Substitutions in an antibody against an ArsR-type domain

The target is an HTH arsR-type domain-containing protein from the Microgenomates group.

Target sequence: MSFFLKILSEENRLRLLKELSKKENCVCDLVKSTKLSQSLISHHIADLKDFGLIKGREVGPRTYYSLTRKGQKVVQILGEVEV

Starting antibody Fv, numbered sequentially along each chain: VH: EVQLLESGGGLVQPGGSLRLSCAASGFTFSDYDMNWVRQAPGKGLEWVSSIDNSGSDTYYADSLKGRFTISRDNSKNTLYLQMNSLRAEDTAVYYCAREGTLAFDIWGQGTLVTVSS VL: QSVLTQPPSASGTPGQRVTISCTGTSSNIGGGGQVSWYQQLPGTAPKLLIYGNNQRASGVPNRFSGSKSGTSASLAISGLRSEDFADYYCGTLDTSSLTDVFGGGTRLEIK

Structure prediction before any mutation:
């Protein structure tokens, strides 16, 4: 419960998780889709990695982020709560 | 250039043990979650186990009943599968697979494990 | 038995289009599990075709396409060629158990 409450307590983390559930994204993709600043996104990316919800993959000069198994479960739970 | 090469398969009696290895090359092994997938002769694919990039989170198919242990050594670019208490139904080709974005994007050629008396 | 249901076989003639279905449940495809598709040519290891429901893997021709609706997914192959003779598997994460599941496979025959 406290882990779930931490995720829910920050709207921008929820928005990023939802975008990552659609496809892998670099930070540039997330800037375009959320309209959040690069620095704010990078901060939340660090938190989401720390929570074990996302993982990064380097492709040339960019890092693409995707959900881990735990991340996919959290997004599923969030979909159940919101509706 | 990206390659996965399995080894350690062979013939073993029921109740025996084997340890499979998968040597990775051509990519940063420690960035990727890794998986074992098996295929019995003439049958379909069956996922066996997964381990995250750090080695801290492991997942297993329910059918294994705690008989198999996945592990990795990132300093050696090697994935392992310890198989204990082997049964005839464990006879299969065992594939090592790299987990890319939400899928297994690189596969080895497999190693055959035959469990027979 | 496989958690995801695929027809055991499919067939088509060169140049035509075929679809292969993959039916899951609310705990996998219907629960947000993303679908991948694999091709296995005779005597070879599987190869990733589609990930993320509809994204083609590197080097996969655009005549292969994937889709997902509800608890089901579909692989479409247009412009069929003789080299498309293979077994095709769908796969996804079961988000309730955090385990991967595959379909039983579909043997595609050409001609």
């Amino acid at each position: 419960m406290s882990f779930f409450l931490k995720i829910l307590s920050e709207e921008n983390r929820l928005r990023l998780l939802k975008e990552l559930s659609k496809k892998e994204n670099c930070v540039c993709d997330l800037v375009k889709s959320t309209k959040l600043s690069q620095s704010l996104i990078s901060h939340h990316i660090a938190d989401l990695k720390d929570f074990g919800l996302i993982k990064g993959r380097e492709v040339g000069p960019r890092t693409y982020y995707s959900l881990t198994r735990k991340g996919q479960k959290v997004v599923q739970i969030l979909g159940e709560v919101e509706v | 250039e990206v390659q996965l090469l399995e080894s350690g398969g062979g013939l073993v009696q029921p109740g025996g043990s084997l340890r499979l290895s998968c040597a990775a090359s051509g990519f940063t092994f420690s960035d990727y979650d890794m998986n074992w997938v098996r295929q019995a002769p003439g049958k379909g694919l069956e996922w066996v186990s997964s381990i995250d990039n750090s080695g801290s989170d492991t997942y297993y198919a329910d059918s294994l009943k705690g008989r198999f242990t996945i592990s990795r050594d990132n300093s050696k670019n090697t994935l392992y599968l310890q198989m204990n208490s082997l049964r005839a139904e464990d006879t299969a080709v065992y594939y090592c697979a790299r987990e890319g974005t939400l899928a297994f994007d690189i596969w080895g050629q497999g190693t055959l494990v035959t469990v027979s008396s | 038995q496989s958690v995801l249901t695929q027809p055991p076989s499919a067939s088509g003639t060169p140049g035509q289009r075929v679809t292969i279905s993959c039916t899951g449940t609310s705990s996998n495809i219907g629960g947000g599990g993303q679908v991948s598709w694999y091709q296995q040519l005779p005597g070879t290891a599987p190869k990733l075709l589609i990930y993320g429901n509809n994204q083609r893997a590197s080097g996969v021709p655009n005549r292969f396409s994937g889709s997902k609706s509800g608890t089901s997914a579909s692989l479409a192959i247009s412009g069929l060629r003789s080299e498309d003779f293979a077994d095709y598997y769908c796969g996804t994460l079961d988000t309730s158990s955090l385990t991967d599941v595959f379909g039983g496979g579909t043997r595609l025959e050409i001609k």

Every structure here, and every gain, loss or tie, is computed rather than measured.

Is changing light-chain aspartate 100 to glutamate predicted to make the antibody stickier? No, far less sticky. Asp100, in CDR-L3, forms a salt bridge with target Arg69, whereas the glutamate variant cannot be placed reliably on the target. The charge is unchanged, so the extra length may be the trouble. The starting design remains the baseline.

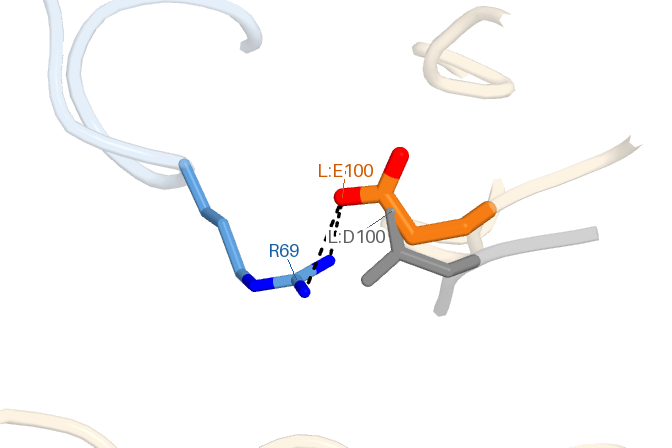
Light-chain aspartate 100 to glutamate beside target Arg69, with the old side chain gray, the new one orange and target residues blue. Only one of the repeated predictions is pictured each time, with dashes for its possible hydrogen bonds; the discussion ignores those that don't recur across predictions.

What is the computed verdict on light-chain glycine 33 to alanine? Neutral. Neither residue keeps a contact with the target from this CDR-L1 position, although light-chain Leu98 now rests against target Lys70. The baseline stays.

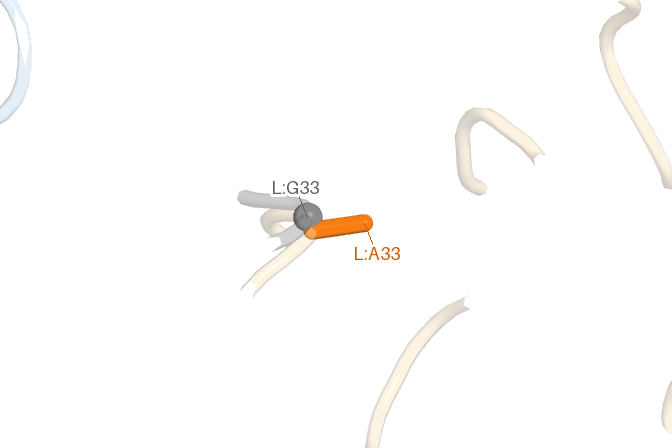
Light-chain glycine 33 to alanine, with no target residue near enough to draw.

Does predicted binding go up, down or stay flat with light-chain glutamine 34 to tyrosine? Flat. Glutamine hydrogen-bonds to the target backbone at Ser21. Tyrosine bonds there and at Leu20, and lies against Ser21, Leu67 and Gln72. Heavy-chain Tyr32, however, leaves target Arg57 as other contacts form. The broader footprint earns no place in the baseline.

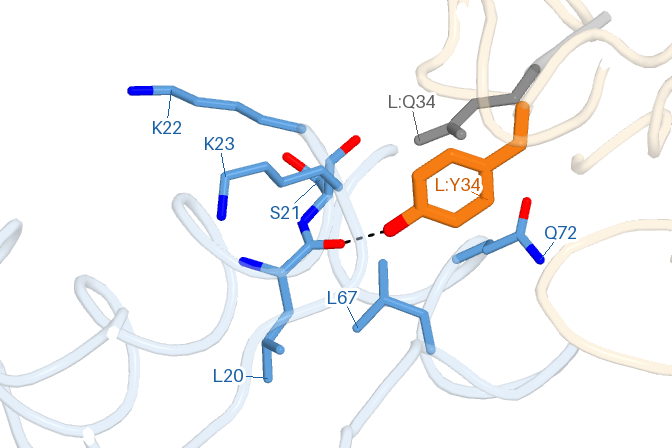
Light-chain glutamine 34 to tyrosine near target Leu20, Ser21, Leu67 and Gln72.

Which is expected to bind more strongly, the baseline or heavy-chain aspartate 33 to threonine? Neither; they look equivalent. In CDR-H1, a salt bridge with target Lys55 becomes a hydrogen bond, suggesting that a neutral polar partner can serve here. Aspartate stays.

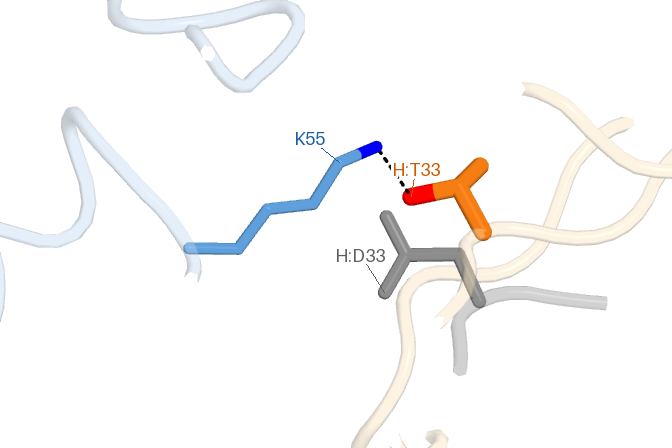
Heavy-chain aspartate 33 to threonine beside target Lys55.

Does heavy-chain glycine 100 to aspartate make the modelled antibody stickier? No, about equally sticky. This CDR-H3 glycine only grazes target Lys55, while aspartate forms a salt bridge with Arg57. The cost of taking both charges out of water may cancel their attraction. The baseline is unchanged.

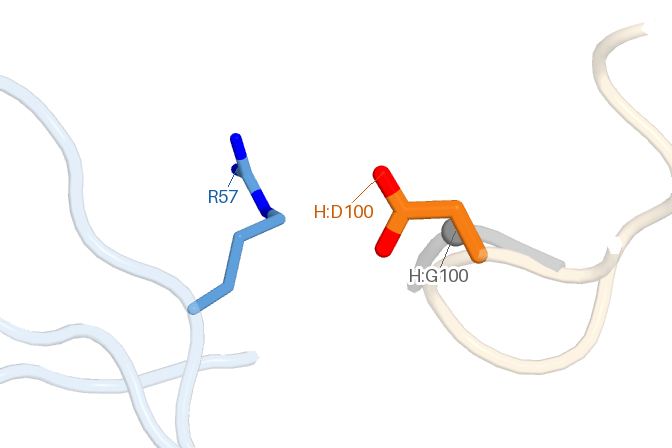
Heavy-chain glycine 100 to aspartate beside target Arg57.

And the prediction for heavy-chain threonine 101 to asparagine? Beneficial. Threonine, in CDR-H3, presses against target Glu24 and hydrogen-bonds to it, while asparagine makes only glancing contact. Elsewhere, the backbone of light-chain Gly32 gains a hydrogen bond to target Gln72. The antibody may sit a little differently, but the local contacts do not explain the gain. Asn101 joins the baseline.

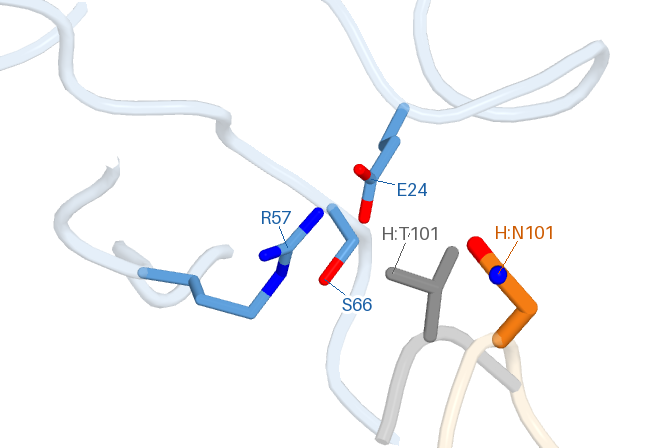
Heavy-chain threonine 101 to asparagine near target Glu24, Arg57 and Ser66.

Up, down or flat for heavy-chain glutamate 99 to tyrosine? Down, by prediction. This CDR-H3 residue trades its salt bridge with target Arg69 for a hydrogen bond to Gln72. Heavy-chain Asn35 also loses its bond to Arg69, and light-chain Gly32 its bond to Gln72. A bulky neutral ring probably disturbs the polar cluster around the arginine, and glutamate is retained.

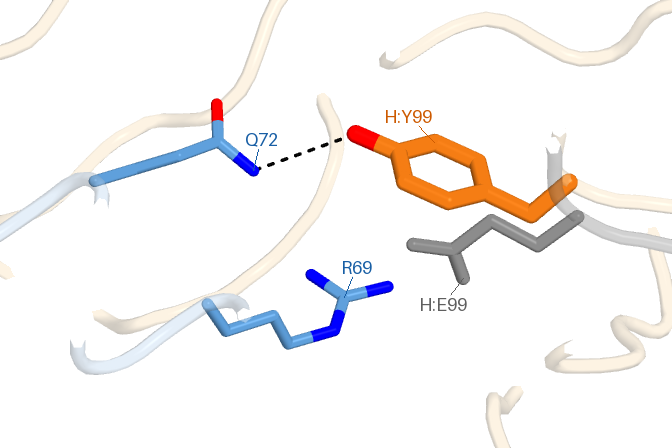
Heavy-chain glutamate 99 to tyrosine near target Arg69 and Gln72.

How does heavy-chain aspartate 31 to tryptophan rank against the baseline? The baseline is predicted to bind more strongly. Aspartate, in CDR-H1, lies against target Arg57, while tryptophan lies against Glu58. Giving up a negative charge beside an arginine plausibly costs more than the ring returns, so this step is set aside.

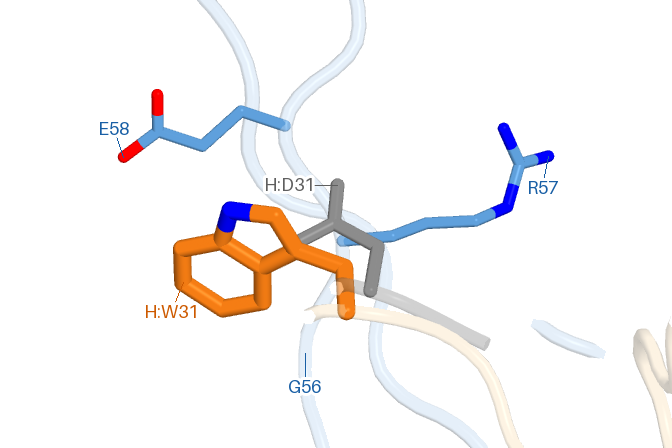
Heavy-chain aspartate 31 to tryptophan near target Gly56, Arg57 and Glu58.

Should we expect heavy-chain asparagine 53 to glutamine to make the antibody stickier? Yes, stickier. Asparagine has no lasting target contact from this CDR-H2 position. Glutamine rests along target Lys55 and hydrogen-bonds to the backbone of Gly56, while heavy-chain Glu99 gains a salt bridge with Lys55. One more methylene apparently brings the amide within reach of the strand. Gln53 enters the baseline alongside Asn101.

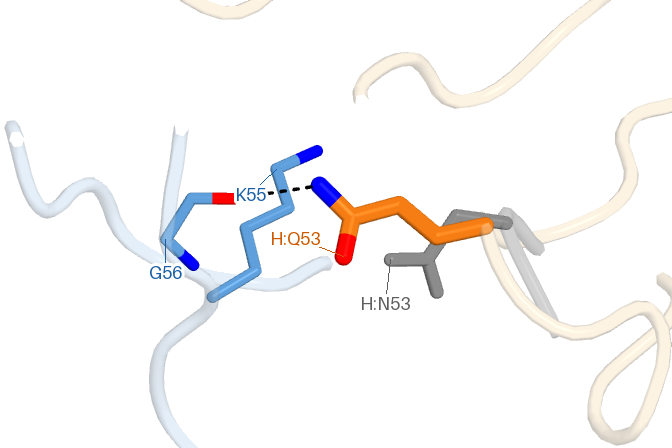
Heavy-chain asparagine 53 to glutamine near target Lys55 and Gly56.

What verdict does the model give heavy-chain tyrosine 32 to tryptophan? Neutral. Both rings lie against target Arg57 from CDR-H1, and either aromatic face seems to suit the arginine. New contacts from heavy-chain Asn101 and Leu102 bring no net gain, so tyrosine stays.

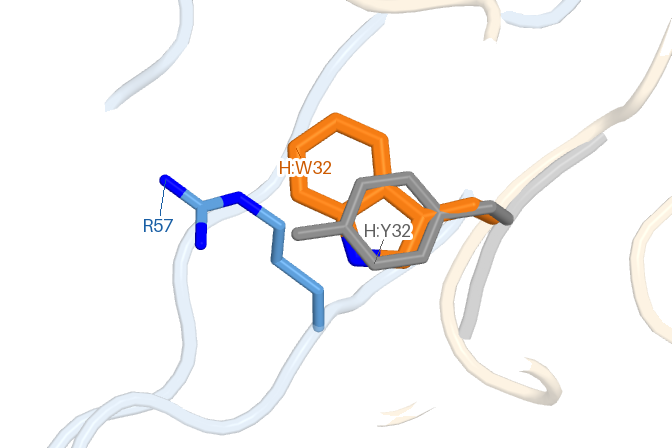
Heavy-chain tyrosine 32 to tryptophan beside target Arg57.

Which way does computed binding move with light-chain serine 96 to histidine? It stays flat. Serine, in CDR-L3, just brushes target Lys73, while histidine hydrogen-bonds to it through the main chain. Such a bond needs no particular side chain, which may explain the tie. We keep serine.

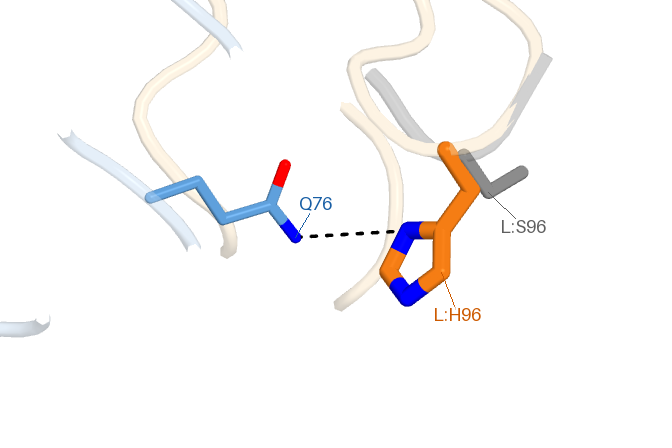
Light-chain serine 96 to histidine near target Gln76.

Between the baseline and heavy-chain glutamine 53 to lysine, which has the stronger predicted binding? The baseline, by a wide margin. Lysine preserves the hydrogen bond to the target backbone at Gly56 but no longer rests along Lys55. Repulsion between the two lysines is a likely cause, and glutamine stays.

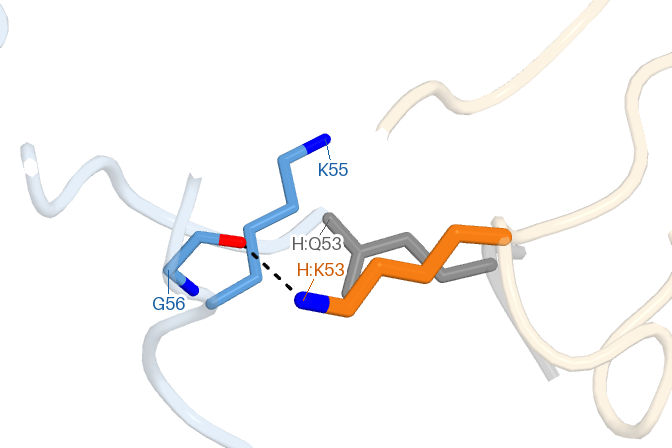
Heavy-chain glutamine 53 to lysine near target Lys55 and Gly56.

Is the antibody predicted to be stickier with heavy-chain aspartate 31 to lysine? No, much less sticky. In this baseline, aspartate lies against target Arg57 and hydrogen-bonds to the backbone of Glu58. Lysine merely skims Gly56 and Glu58, and light-chain Gly32 loses its bond to target Gln72. Reversing the charge beside Arg57 seems costlier than removing it with tryptophan, so aspartate remains.

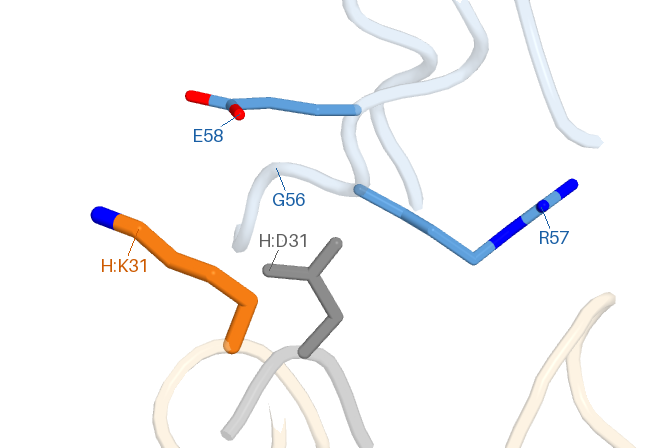
Heavy-chain aspartate 31 to lysine near target Gly56, Arg57 and Glu58.

The computed verdict on heavy-chain serine 50 to glutamate? Neutral. In CDR-H2, a hydrogen bond to target Arg69 becomes a close-fitting salt bridge. Yet heavy-chain Asn35 and Glu99 lose their bonds to that arginine, and light-chain Leu98 no longer rests against it. The new acid seems to displace existing partners, and the baseline keeps serine.

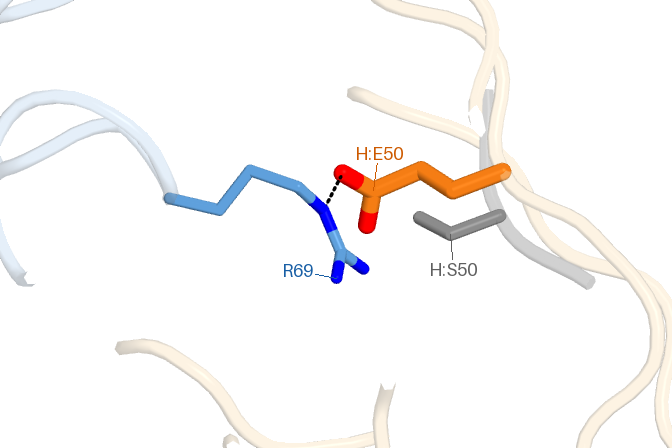
Heavy-chain serine 50 to glutamate beside target Arg69.

Does heavy-chain glycine 100 to phenylalanine send predicted binding up, down or neither? Up. Glycine has no stable target contact here, and the ring only grazes target Glu24 and Arg57. Elsewhere, heavy-chain Leu102 settles against target Arg69 as Asn35 lets go of it, and the backbones of light-chain Gly32 and Ser96 bond to target Gln76 and Lys73, respectively. The effect may be indirect, through the shape of CDR-H3. Since aspartate was neutral in an earlier baseline, simply replacing glycine seems insufficient. Phe100 is carried forward.

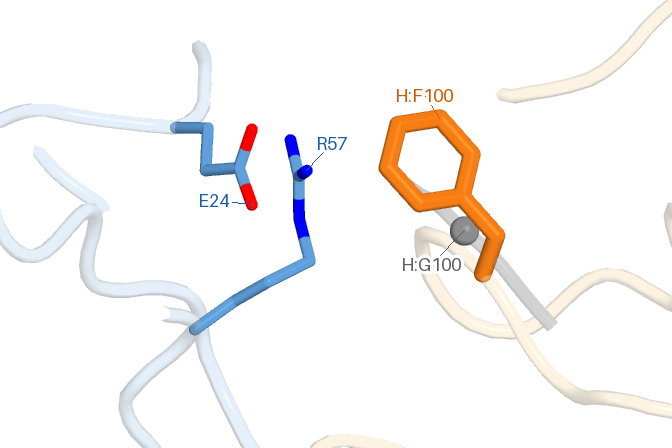
Heavy-chain glycine 100 to phenylalanine near target Glu24 and Arg57.

Where does light-chain aspartate 100 to serine rank against this baseline? They look equivalent in predicted strength. The salt bridge with target Arg69 becomes a hydrogen bond, and heavy-chain Asn35 regains its own bond to the arginine. Taken with the glutamate step, this suggests that shortness matters more here than charge. Aspartate stays.

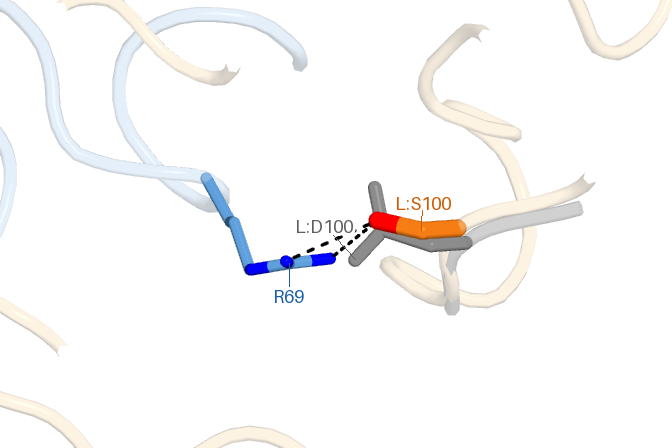
Light-chain aspartate 100 to serine beside target Arg69.

Does heavy-chain glutamine 53 to aspartate make for a stickier antibody in the model? No, a less sticky one. The hydrogen bond to the target backbone at Gly56 disappears, aspartate scarcely reaches Lys55, and heavy-chain Glu99 loses its salt bridge with that lysine. Like asparagine, aspartate is probably too short, despite its complementary charge. Glutamine is kept.

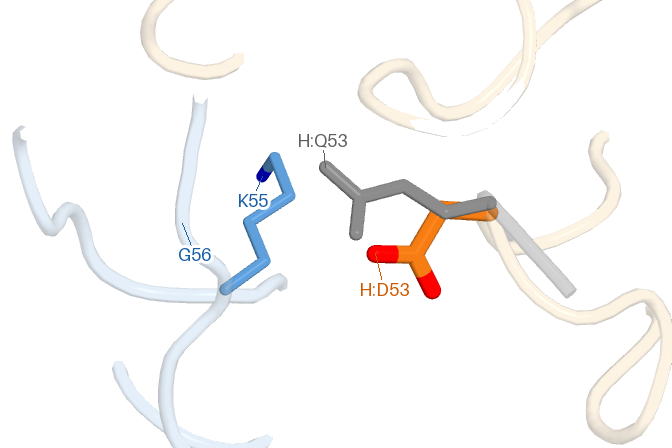
Heavy-chain glutamine 53 to aspartate near target Lys55 and Gly56.

The best design overall therefore carries three heavy-chain substitutions: threonine 101 to asparagine, asparagine 53 to glutamine and glycine 100 to phenylalanine. It is predicted to bind far better than the starting antibody, with a confidently modelled interface.

Final sequence: VH: EVQLLESGGGLVQPGGSLRLSCAASGFTFSDYDMNWVRQAPGKGLEWVSSIDQSGSDTYYADSLKGRFTISRDNSKNTLYLQMNSLRAEDTAVYYCAREFNLAFDIWGQGTLVTVSS VL: QSVLTQPPSASGTPGQRVTISCTGTSSNIGGGGQVSWYQQLPGTAPKLLIYGNNQRASGVPNRFSGSKSGTSASLAISGLRSEDFADYYCGTLDTSSLTDVFGGGTRLEIK

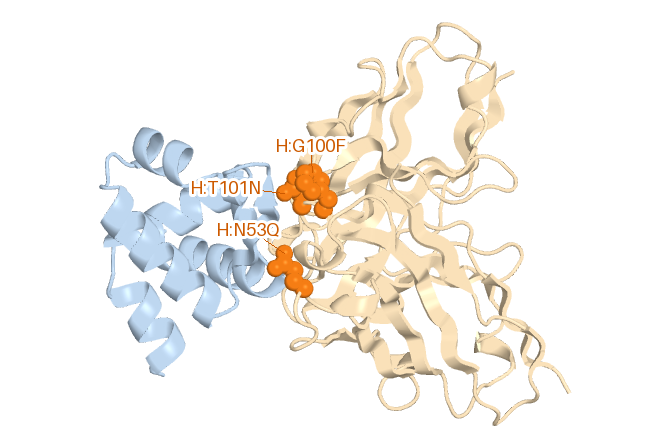
The final complex, with the target pale blue, the antibody pale orange and the substituted side chains as orange spheres.

So what does this target want? The predictions favor acidic and polar partners for its largely positive surface, each of the right length. Target Arg69, on a helix, is central. It pairs with heavy-chain Glu99 and a short residue, aspartate or serine, at light-chain 100. Heavy-chain Ser50 bonds to it, while heavy-chain Tyr59 and Leu102 and light-chain Leu93 and Leu98 enclose it. Along the same helix, heavy-chain Asp57 pairs with Lys70, and light-chain backbone groups engage Gln72, Lys73 and Gln76.

Along the target strand from Lys55 to Glu58, the predictions favor heavy-chain aspartate at 31, an aromatic ring at 32, aspartate or threonine at 33, and the long neutral amide of glutamine at 53. They also favor phenylalanine at heavy-chain 100 and asparagine at 101, though direct contacts explain neither.

They argue against lysine at heavy-chain 31 or 53, a short side chain at 53, bulky rings in place of heavy-chain Asp31 or Glu99, and glutamate at light-chain 100. Extra contacts alone, even new salt bridges, often leave predicted binding where it was.